Designing a Minibinder for an Iron-Containing Redox Enzyme from Bdellovibrio

How does a small protein grip a surface where oily side chains lie among charges of both signs? Covering the oily ones means displacing water from their polar neighbors, which then need new partners. That was the problem posed by a largely helical site on an iron-containing redox enzyme family protein from Bdellovibrio.

The target, possibly one domain of the protein, was: MEKKQLATIMDREIKALGDKIMDCPWDNPEFYKNWLAQTYYLIRHTTKFLALSAARLPVDDRDHHYAMLHHIQEELNHDFMPLKDLENMGGKLAQYPELPETEMIRQLQYYWIEFENPLSLCGYAFLLEGAAKFHGPQLLEVLEKHYGKKATVHLRVHAVVDQDHYEEGQKFLELLSEKDCDYIAKNMLQSAVLYSRMVERMAEQCKSKARKAA

The starting 69-residue minibinder was: RKEEIRYAVKVASIAPVRDLEEFAPVADLLAELLDGNDEALDRLVERVIELYQREGVSREEAERRIAAA

Predicted complex (target, then binder):
């Protein structure tokens, strides 16, 4: 597909996912603690995704190969931030096991990298960084109000850095072939489905717990 | 202000930590910086230097790695 078609799909999917995320019960501390745990289970794989993707790219595709290598340094240690926020919420990781949907999201990325096209990882990255850019500031206001600044460090950091990452990612799209755009769009659509189901399950779980406690 | 936060995040990213216990002081200093305590940046850099020194990296080499972040 053409880059213009990919951009249209990206705008649609980012908006739809962001609206879904904003509709979640963020005022329920069990939902937020579970979301922090699921975020950890996903982002602890980011540096490995980037390393495998970089290794799978041809050395002659220097722009993409080096972009993946450079991004690794920016993602190091970032998985500790949601863990610290969870601890500041009084939660422990063992209370919030990895959901099947969460596991499927990370397995999907390894499939794309290992067996199809390593640039497909960009579909997942653009989806999440775009949602953070366009919906993150509003979400952060809600979360800081309910849980305070000490329990929202992950989102406070990403409110600063993800805006730049998404904009840099847009410039990166100009280097893509039409075939690369096809792979990126497909992974973005699949990642959006799985992420939407993940947050729906978390919403169902916290509502069920509230009813039993009542 | 955003430039200081971006730099602090890059420094935190290169910290040679193995678990949350080792990262927690770095995260606390990031939170202080985000709260507007600009003095937290120098303390964050110093904390990361100390972590490098525990790994056998000289202060001079740690400072070079941090400057390259």
């Amino acid at each position: 597909m053409e880059k213009k078609q990919l951009a249209t799909i990206m705008d649609r999917e980012i908006k739809a996912l962001g609206d879904k995320i904003m509709d979640c019960p963020w005022d329920n501390p069990e939902f937020y603690k579970n979301w922090l745990a699921q975020t950890y289970y996903l982002i602890r794989h980011t540096t490995k995704f980037l390393a495998l993707s970089a290794a799978r790219l041809p050395v002659d595709d220097r722009d993409h190969h080096y972009a993946m290598l450079h991004h690794i340094q920016e993602e190091l240690n970032h998985d500790f931030m949601p863990l610290k926020d969870l601890e500041n919420m009084g939660g422990k990781l063992a209370q919030y096991p990895e959901l099947p949907e969460t596991e499927m999201i990370r397995q999907l990325q390894y499939y794309w990298i290992e067996f199809e096209n390593p640039l497909s990882l960009c579909g997942y990255a653009f989806l999440l960084e775009g949602a953070a850019k366009f919906h993150g500031p509003q979400l952060l206001e809600v979360l800081e109000k309910h849980y305070g600044k000490k329990a929202t460090v992950h989102l406070r950091v990403h409110a600063v850095v993800d805006q730049d990452h998404y904009e840099e990612g847009q410039k990166f799209l100009e280097l893509l072939s039409e075939k690369d755009c096809d792979y990126i769009a497909k992974n973005m659509l699949q990642s959006a489905v799985l992420y939407s189901r993940m947050v729906e399950r978390m919403a169902e779980q916290c509502k069920s717990k509230a009813r039993k406690a009542a | 202000r955003k430039e200081e936060i971006r730099y602090a995040v890059k420094v935190a990213s290169i910290a040679p930590v193995r678990d949350l216990e080792e990262f927690a002081p770095v995260a606390d200093l990031l939170a202080e910086l985000l709260d507007g305590n600009d003095e937290a940046l120098d303390r964050l850099v110093e904390r990361v230097i100390e972590l490098y020194q525990r790994e056998g990296v000289s202060r001079e080499e740690a400072e070079r790695r941090i400057a390259a972040a």

Nothing was measured at the bench: all structures were computed, and a model's score for the interface decided every outcome. Each round mutated the best design so far, called the template. All mutations were in the binder.

Round one tried I14R+L20E+F23Y+Q53R. L20 had rested against the target's F80, L83 and K84, and F23 against its N77, F80 and M81; I14 grazed N77, and Q53 had no steady partner. The result was a large predicted loss. R14 hydrogen-bonded to the target's Q73, but E20 lost K84 and Y23 lost M81. Added polarity beside an oily patch was a plausible cause, though no single mutation could be blamed.

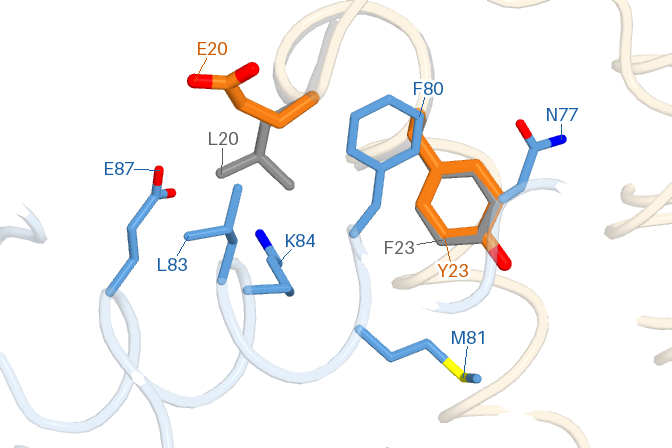
L20E+F23Y near the target's F80, M81, L83 and K84, with old side chains gray, new ones orange and target residues blue. Only one of the repeated predictions is pictured each time, with dashes for its possible hydrogen bonds; some don't hold up in repeat predictions, and the text doesn't count them.

Round two brought R6Y+A15H. R6 had formed a salt bridge with the target's D164, and the backbone of A15 a hydrogen bond with its N77. This variant was much less likely to bind, by the model. Y6 traded D164 for packing on V161. H15 kept its bond, but the binder's S13 lost its own to N77, so the damage may have involved that region.

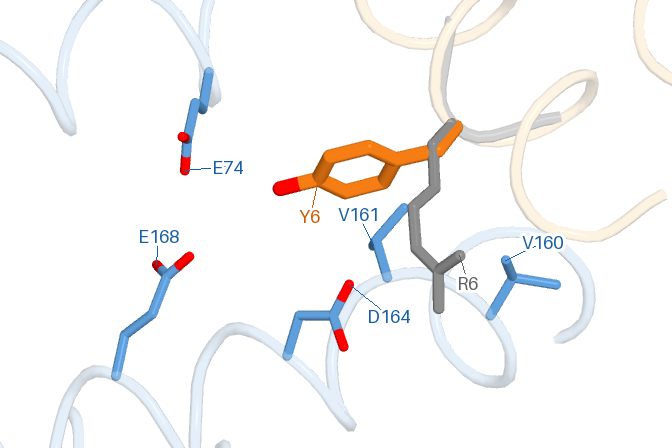
R6Y near the target's V160, V161 and D164.

Next came A12S+A15E+A27L+D35S. The backbones of A12 and A15 had bonded to the target's N77, A27 brushed its K84, and D35 paired with its R156. By the score, the variant was far inferior. The model could not place it confidently, leaving no contacts to explain why.

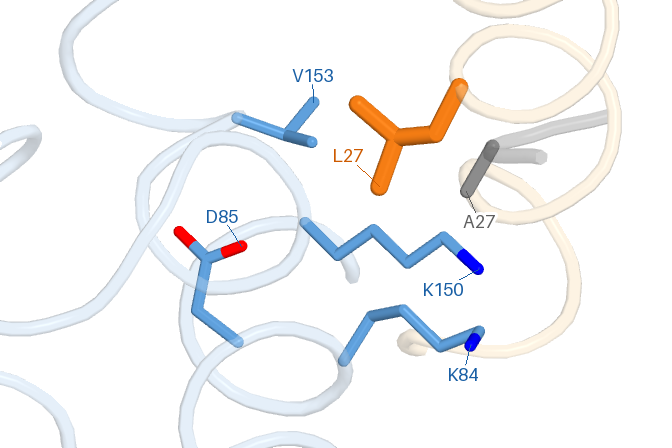
A27L, laid onto the template's pose, near the target's K84, D85 and V153.

Round four tested F23W+A27Y in the second helix, where F23 lay against the target's N77, F80 and M81, and A27 hardly reached its K84. This gave a predicted gain and became the template. W23 kept the same partners. Y27 packed against the target's K84, D85 and V153 and hydrogen-bonded to D85, N88 and the backbone of K150. A ring with a polar tip seemed to suit this mixed surface, even as the binder's A24 and D28 loosened from K84, although tyrosine was not tested alone.

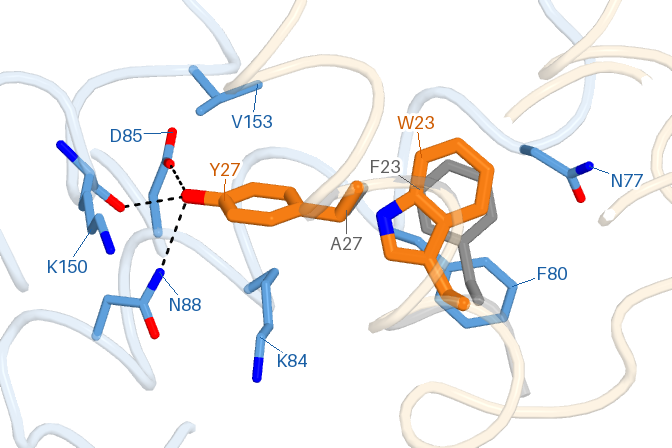
A27Y+F23W near the target's F80, K84, D85, N88 and V153.

Round five made Y27T+D35E, replacing that tyrosine and the aspartate paired with the target's R156. It produced a much poorer predicted binder. T27 touched only the target's K84, and E35 left R156 for K149. Threonine was probably too short to reach tyrosine's partners, but the broken salt bridge could also have mattered.

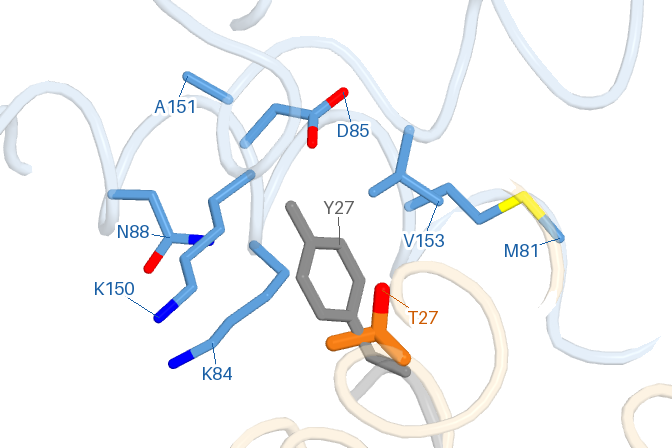
Y27T near the target's K84, D85, N88 and V153.

In round six, A24F+A69L enlarged alanines that barely met the target's K84 and Q73, respectively. A predicted loss followed. F24 packed against K84 and E87, while the binder's L20 lost K84 and L69 stayed marginal. The ring may simply have displaced a useful contact.

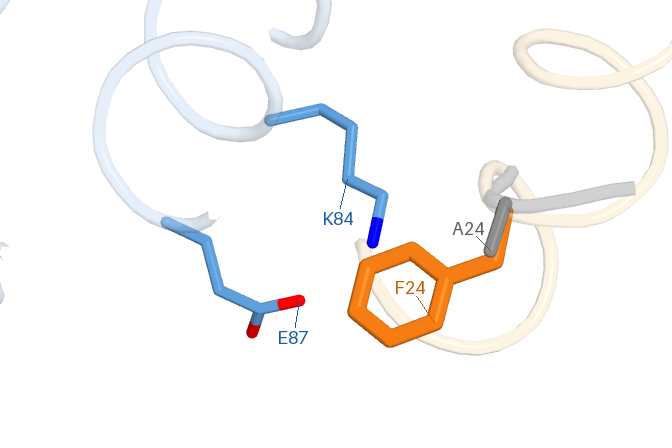
A24F beside the target's K84 and E87.

Round seven, R6L, replaced the arginine paired with the target's D164. The variant was about as likely to bind, by the model, and the template stayed. L6 settled against the target's V160 and V161, and the binder's K2 also reached V160. Nonpolar packing apparently compensated for the salt bridge.

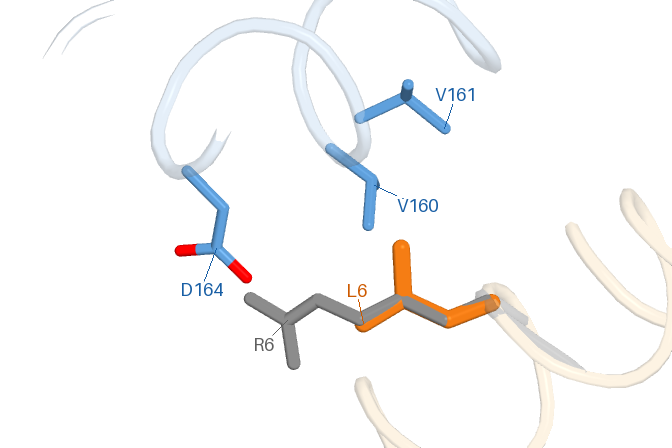
R6L near the target's V160, V161 and D164.

Round eight combined L20K+L34D. L20 had covered the target's F80, L83 and K84, while L34 packed against its R156 and bonded to it through the backbone. The predicted loss was large. K20 formed a salt bridge with the target's E87, and D34 with its K149, but K20 lost K84, and both D34 and the binder's D35 lost R156. New charge pairs seemed a poor exchange for what the leucines had held.

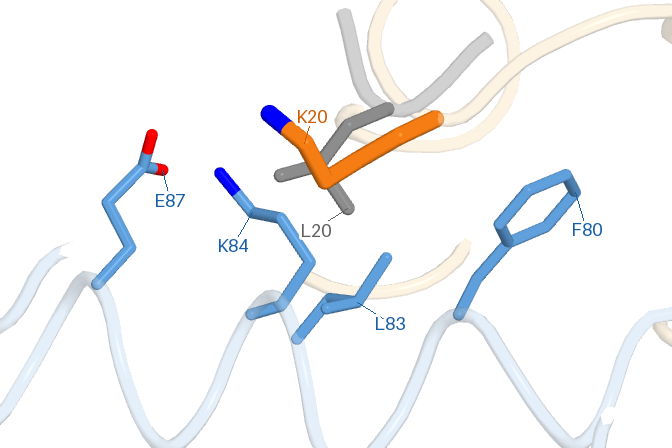
L20K near the target's F80, L83, K84 and E87.

Round nine changed only the tryptophan lying on the target's N77, F80 and M81, with W23E. It proved far inferior by the score. E23 retained just F80. This position probably needed a broad nonpolar face, which a carboxylate could not supply.

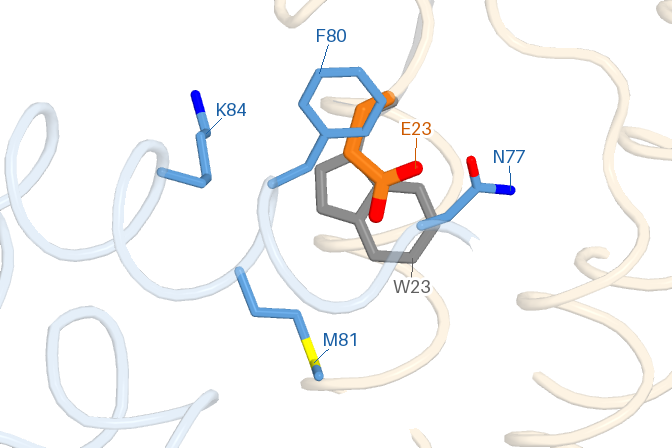
W23E near the target's N77, F80 and M81.

Round ten, A31K, lengthened a residue that only skimmed the target's V153 and R156. The variant was more likely to bind, by the model, and took over as the template. K31 packed against the target's K150 and V153, and the binder's L34 now reached V153 too. With no new salt bridge, the benefit probably came from lysine's long hydrocarbon stem.

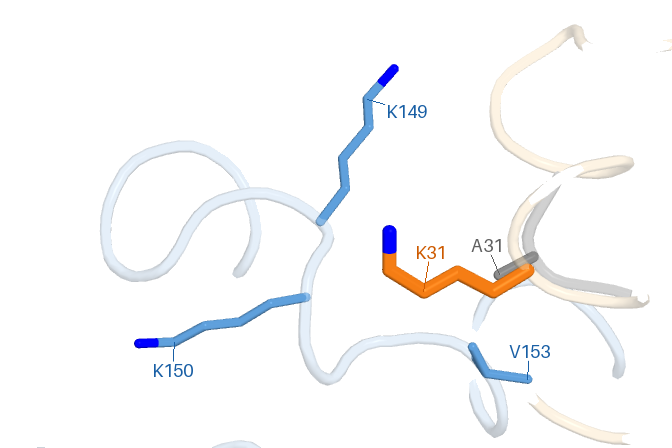
A31K near the target's K149, K150 and V153.

Round eleven tried D28F, at an aspartate by then only faintly touching the target's K84. This made a poorer predicted binder. F28 found no steady partner. The contacts explained little, though exposing an oily ring where an acid had sat near a lysine may have been costly.

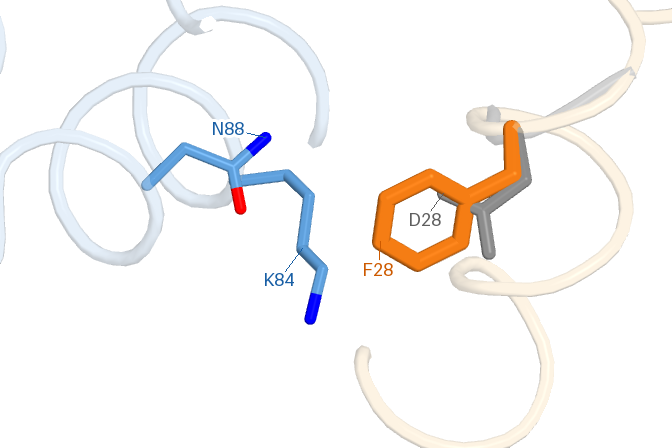
D28F near the target's K84 and N88.

In round twelve, Y27D+L34I altered the tyrosine bonded to the target's D85, N88 and K150, and the leucine on its V153 and R156. Binding became far less likely, by the model. D27 lost those hydrogen bonds and sat close to the like charge of D85, suggesting repulsion. Both new residues missed V153, and the binder's L30 lost the target's V157.

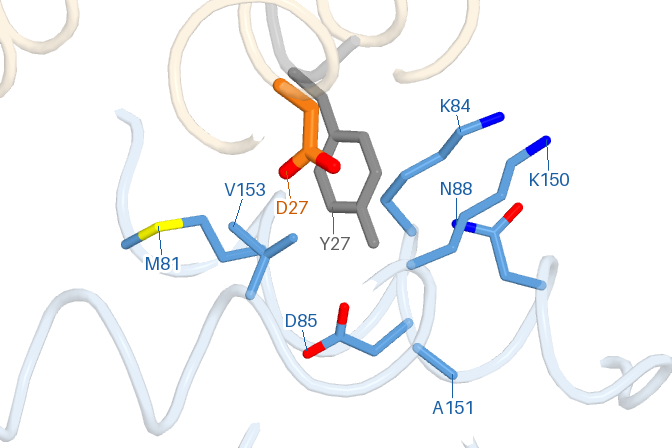
Y27D near the target's K84, D85, N88 and V153.

Round thirteen introduced R18V+L20Q+W23M+A24W. L20 and W23 had shared the target's F80 and its neighbors, while R18 grazed F80 and A24 grazed K84. The combination brought a large predicted loss. V18 had no steady contact, Q20 turned to hydrogen-bond with the target's D79, and M23 lost M81. W24 took over leucine's former partners, but the binder's V17 came off F80. The rearranged packing presumably fitted less well.

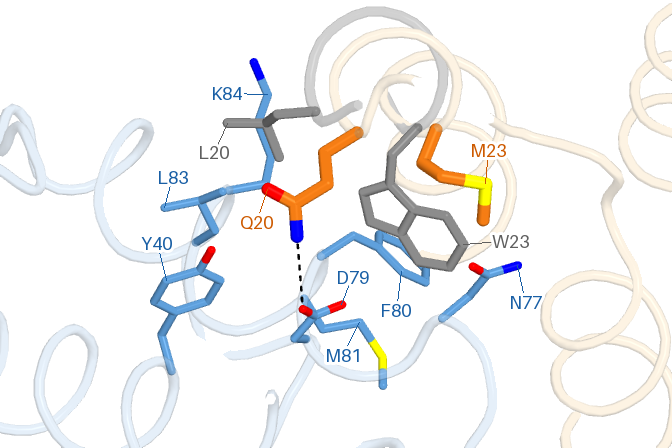
L20Q+W23M near the target's D79, F80, M81 and L83.

Round fourteen tested W23F+R47E+L51I+Y52F. W23 had touched the target's N77, F80 and M81; the others, in the third helix, had no steady target contact. The variant was superior by the score and became the template. F23 kept N77 and F80, the binder's Y27 picked up M81, and its S13 regained a hydrogen bond to the target's L76 backbone. The third-helix mutations still made no steady contact but may have influenced the fold, so the credit could not be assigned.

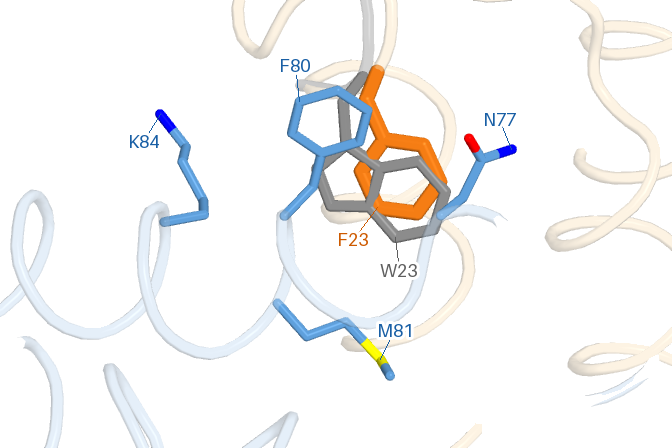
W23F near the target's N77, F80 and M81.

Round fifteen paired R18L+F23Y, where R18 skirted the target's F80 and F23 lay on its N77 and F80. Out came a much poorer predicted binder. The contacts were essentially unchanged and did not explain it. Burying an unpaired hydroxyl was one possibility, consistent with round one, but F23Y was never tried alone.

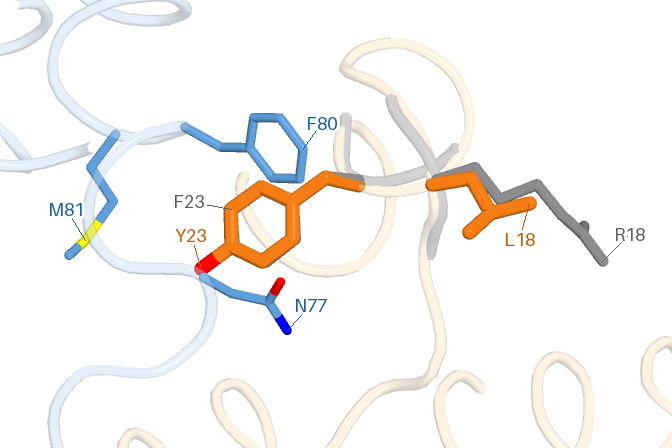
F23Y+R18L near the target's N77, F80 and M81.

Round sixteen, V17M, changed a loop residue resting on the target's F80. The score rated it inferior. M17 reached N77 as well, while the binder's F23 shifted off N77 toward M81 and K84, and Y27 lost M81. The longer side chain may have crowded the neighboring ring.

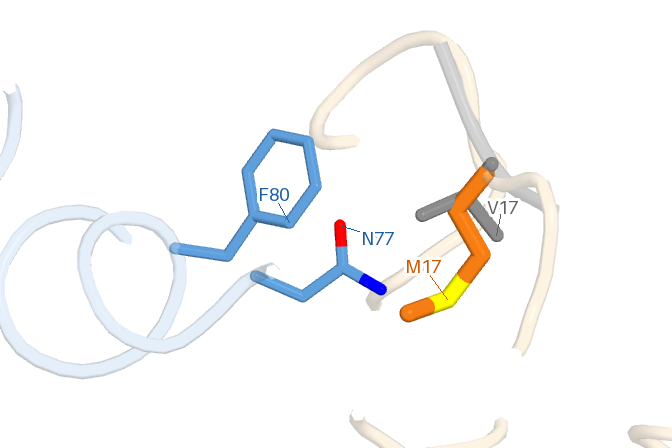
V17M beside the target's N77 and F80.

Round seventeen made Y27F+D35E. The tyrosine had been hydrogen-bonding to the target's D85 and N88, and the aspartate pairing with its R156. There was a large predicted loss. F27 still packed against M81, K84 and V153 but had no hydroxyl to bond with, and E35 again abandoned R156 for K149. Either lost interaction could have been responsible.

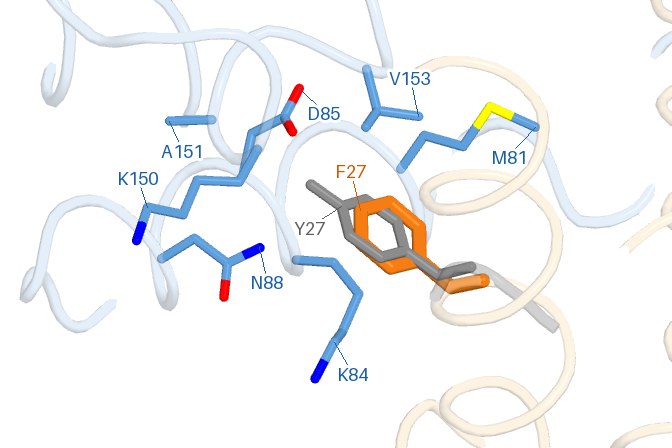
Y27F near the target's M81, K84, D85, N88 and V153.

The best design was therefore the template from round fourteen, carrying A27Y+A31K+R47E+L51I+Y52F, with position 23 back at phenylalanine. It was a far better predicted binder than the start, with a confidently modelled interface.

Its sequence was: RKEEIRYAVKVASIAPVRDLEEFAPVYDLLKELLDGNDEALDRLVEEVIEIFQREGVSREEAERRIAAA

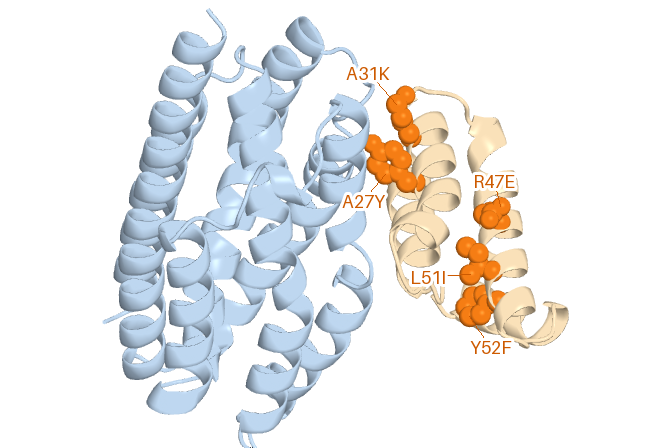
The final complex, with the target pale blue, the binder pale orange and side chains that differ from the start as orange spheres.

So what did this target want? Around its F80, the predictions favored nonpolar binder residues of the right size: valine at 17, leucine at 20, and phenylalanine or tryptophan at 23. They favored tyrosine at 27, with its ring on the target's K84 and V153 and its hydroxyl toward D85 and N88. Lysine at 31 and leucine at 34 covered V153, and aspartate at 35 paired with R156, though positions 27, 34 and 35 were never varied alone. In and just after the first helix, the binder's A12, S13 and A15 held the target's N77 through their backbones, I5 and V9 lay on its cluster of valines, and position 6 accepted arginine or leucine.

The predictions disfavored glutamate at 23, methionine at 17 and phenylalanine at 28. With less certainty, they also argued against polar residues at 20, tyrosine at 6 or 23, bulky rings at 24, an acid facing the target's D85, and lengthening the aspartate at 35.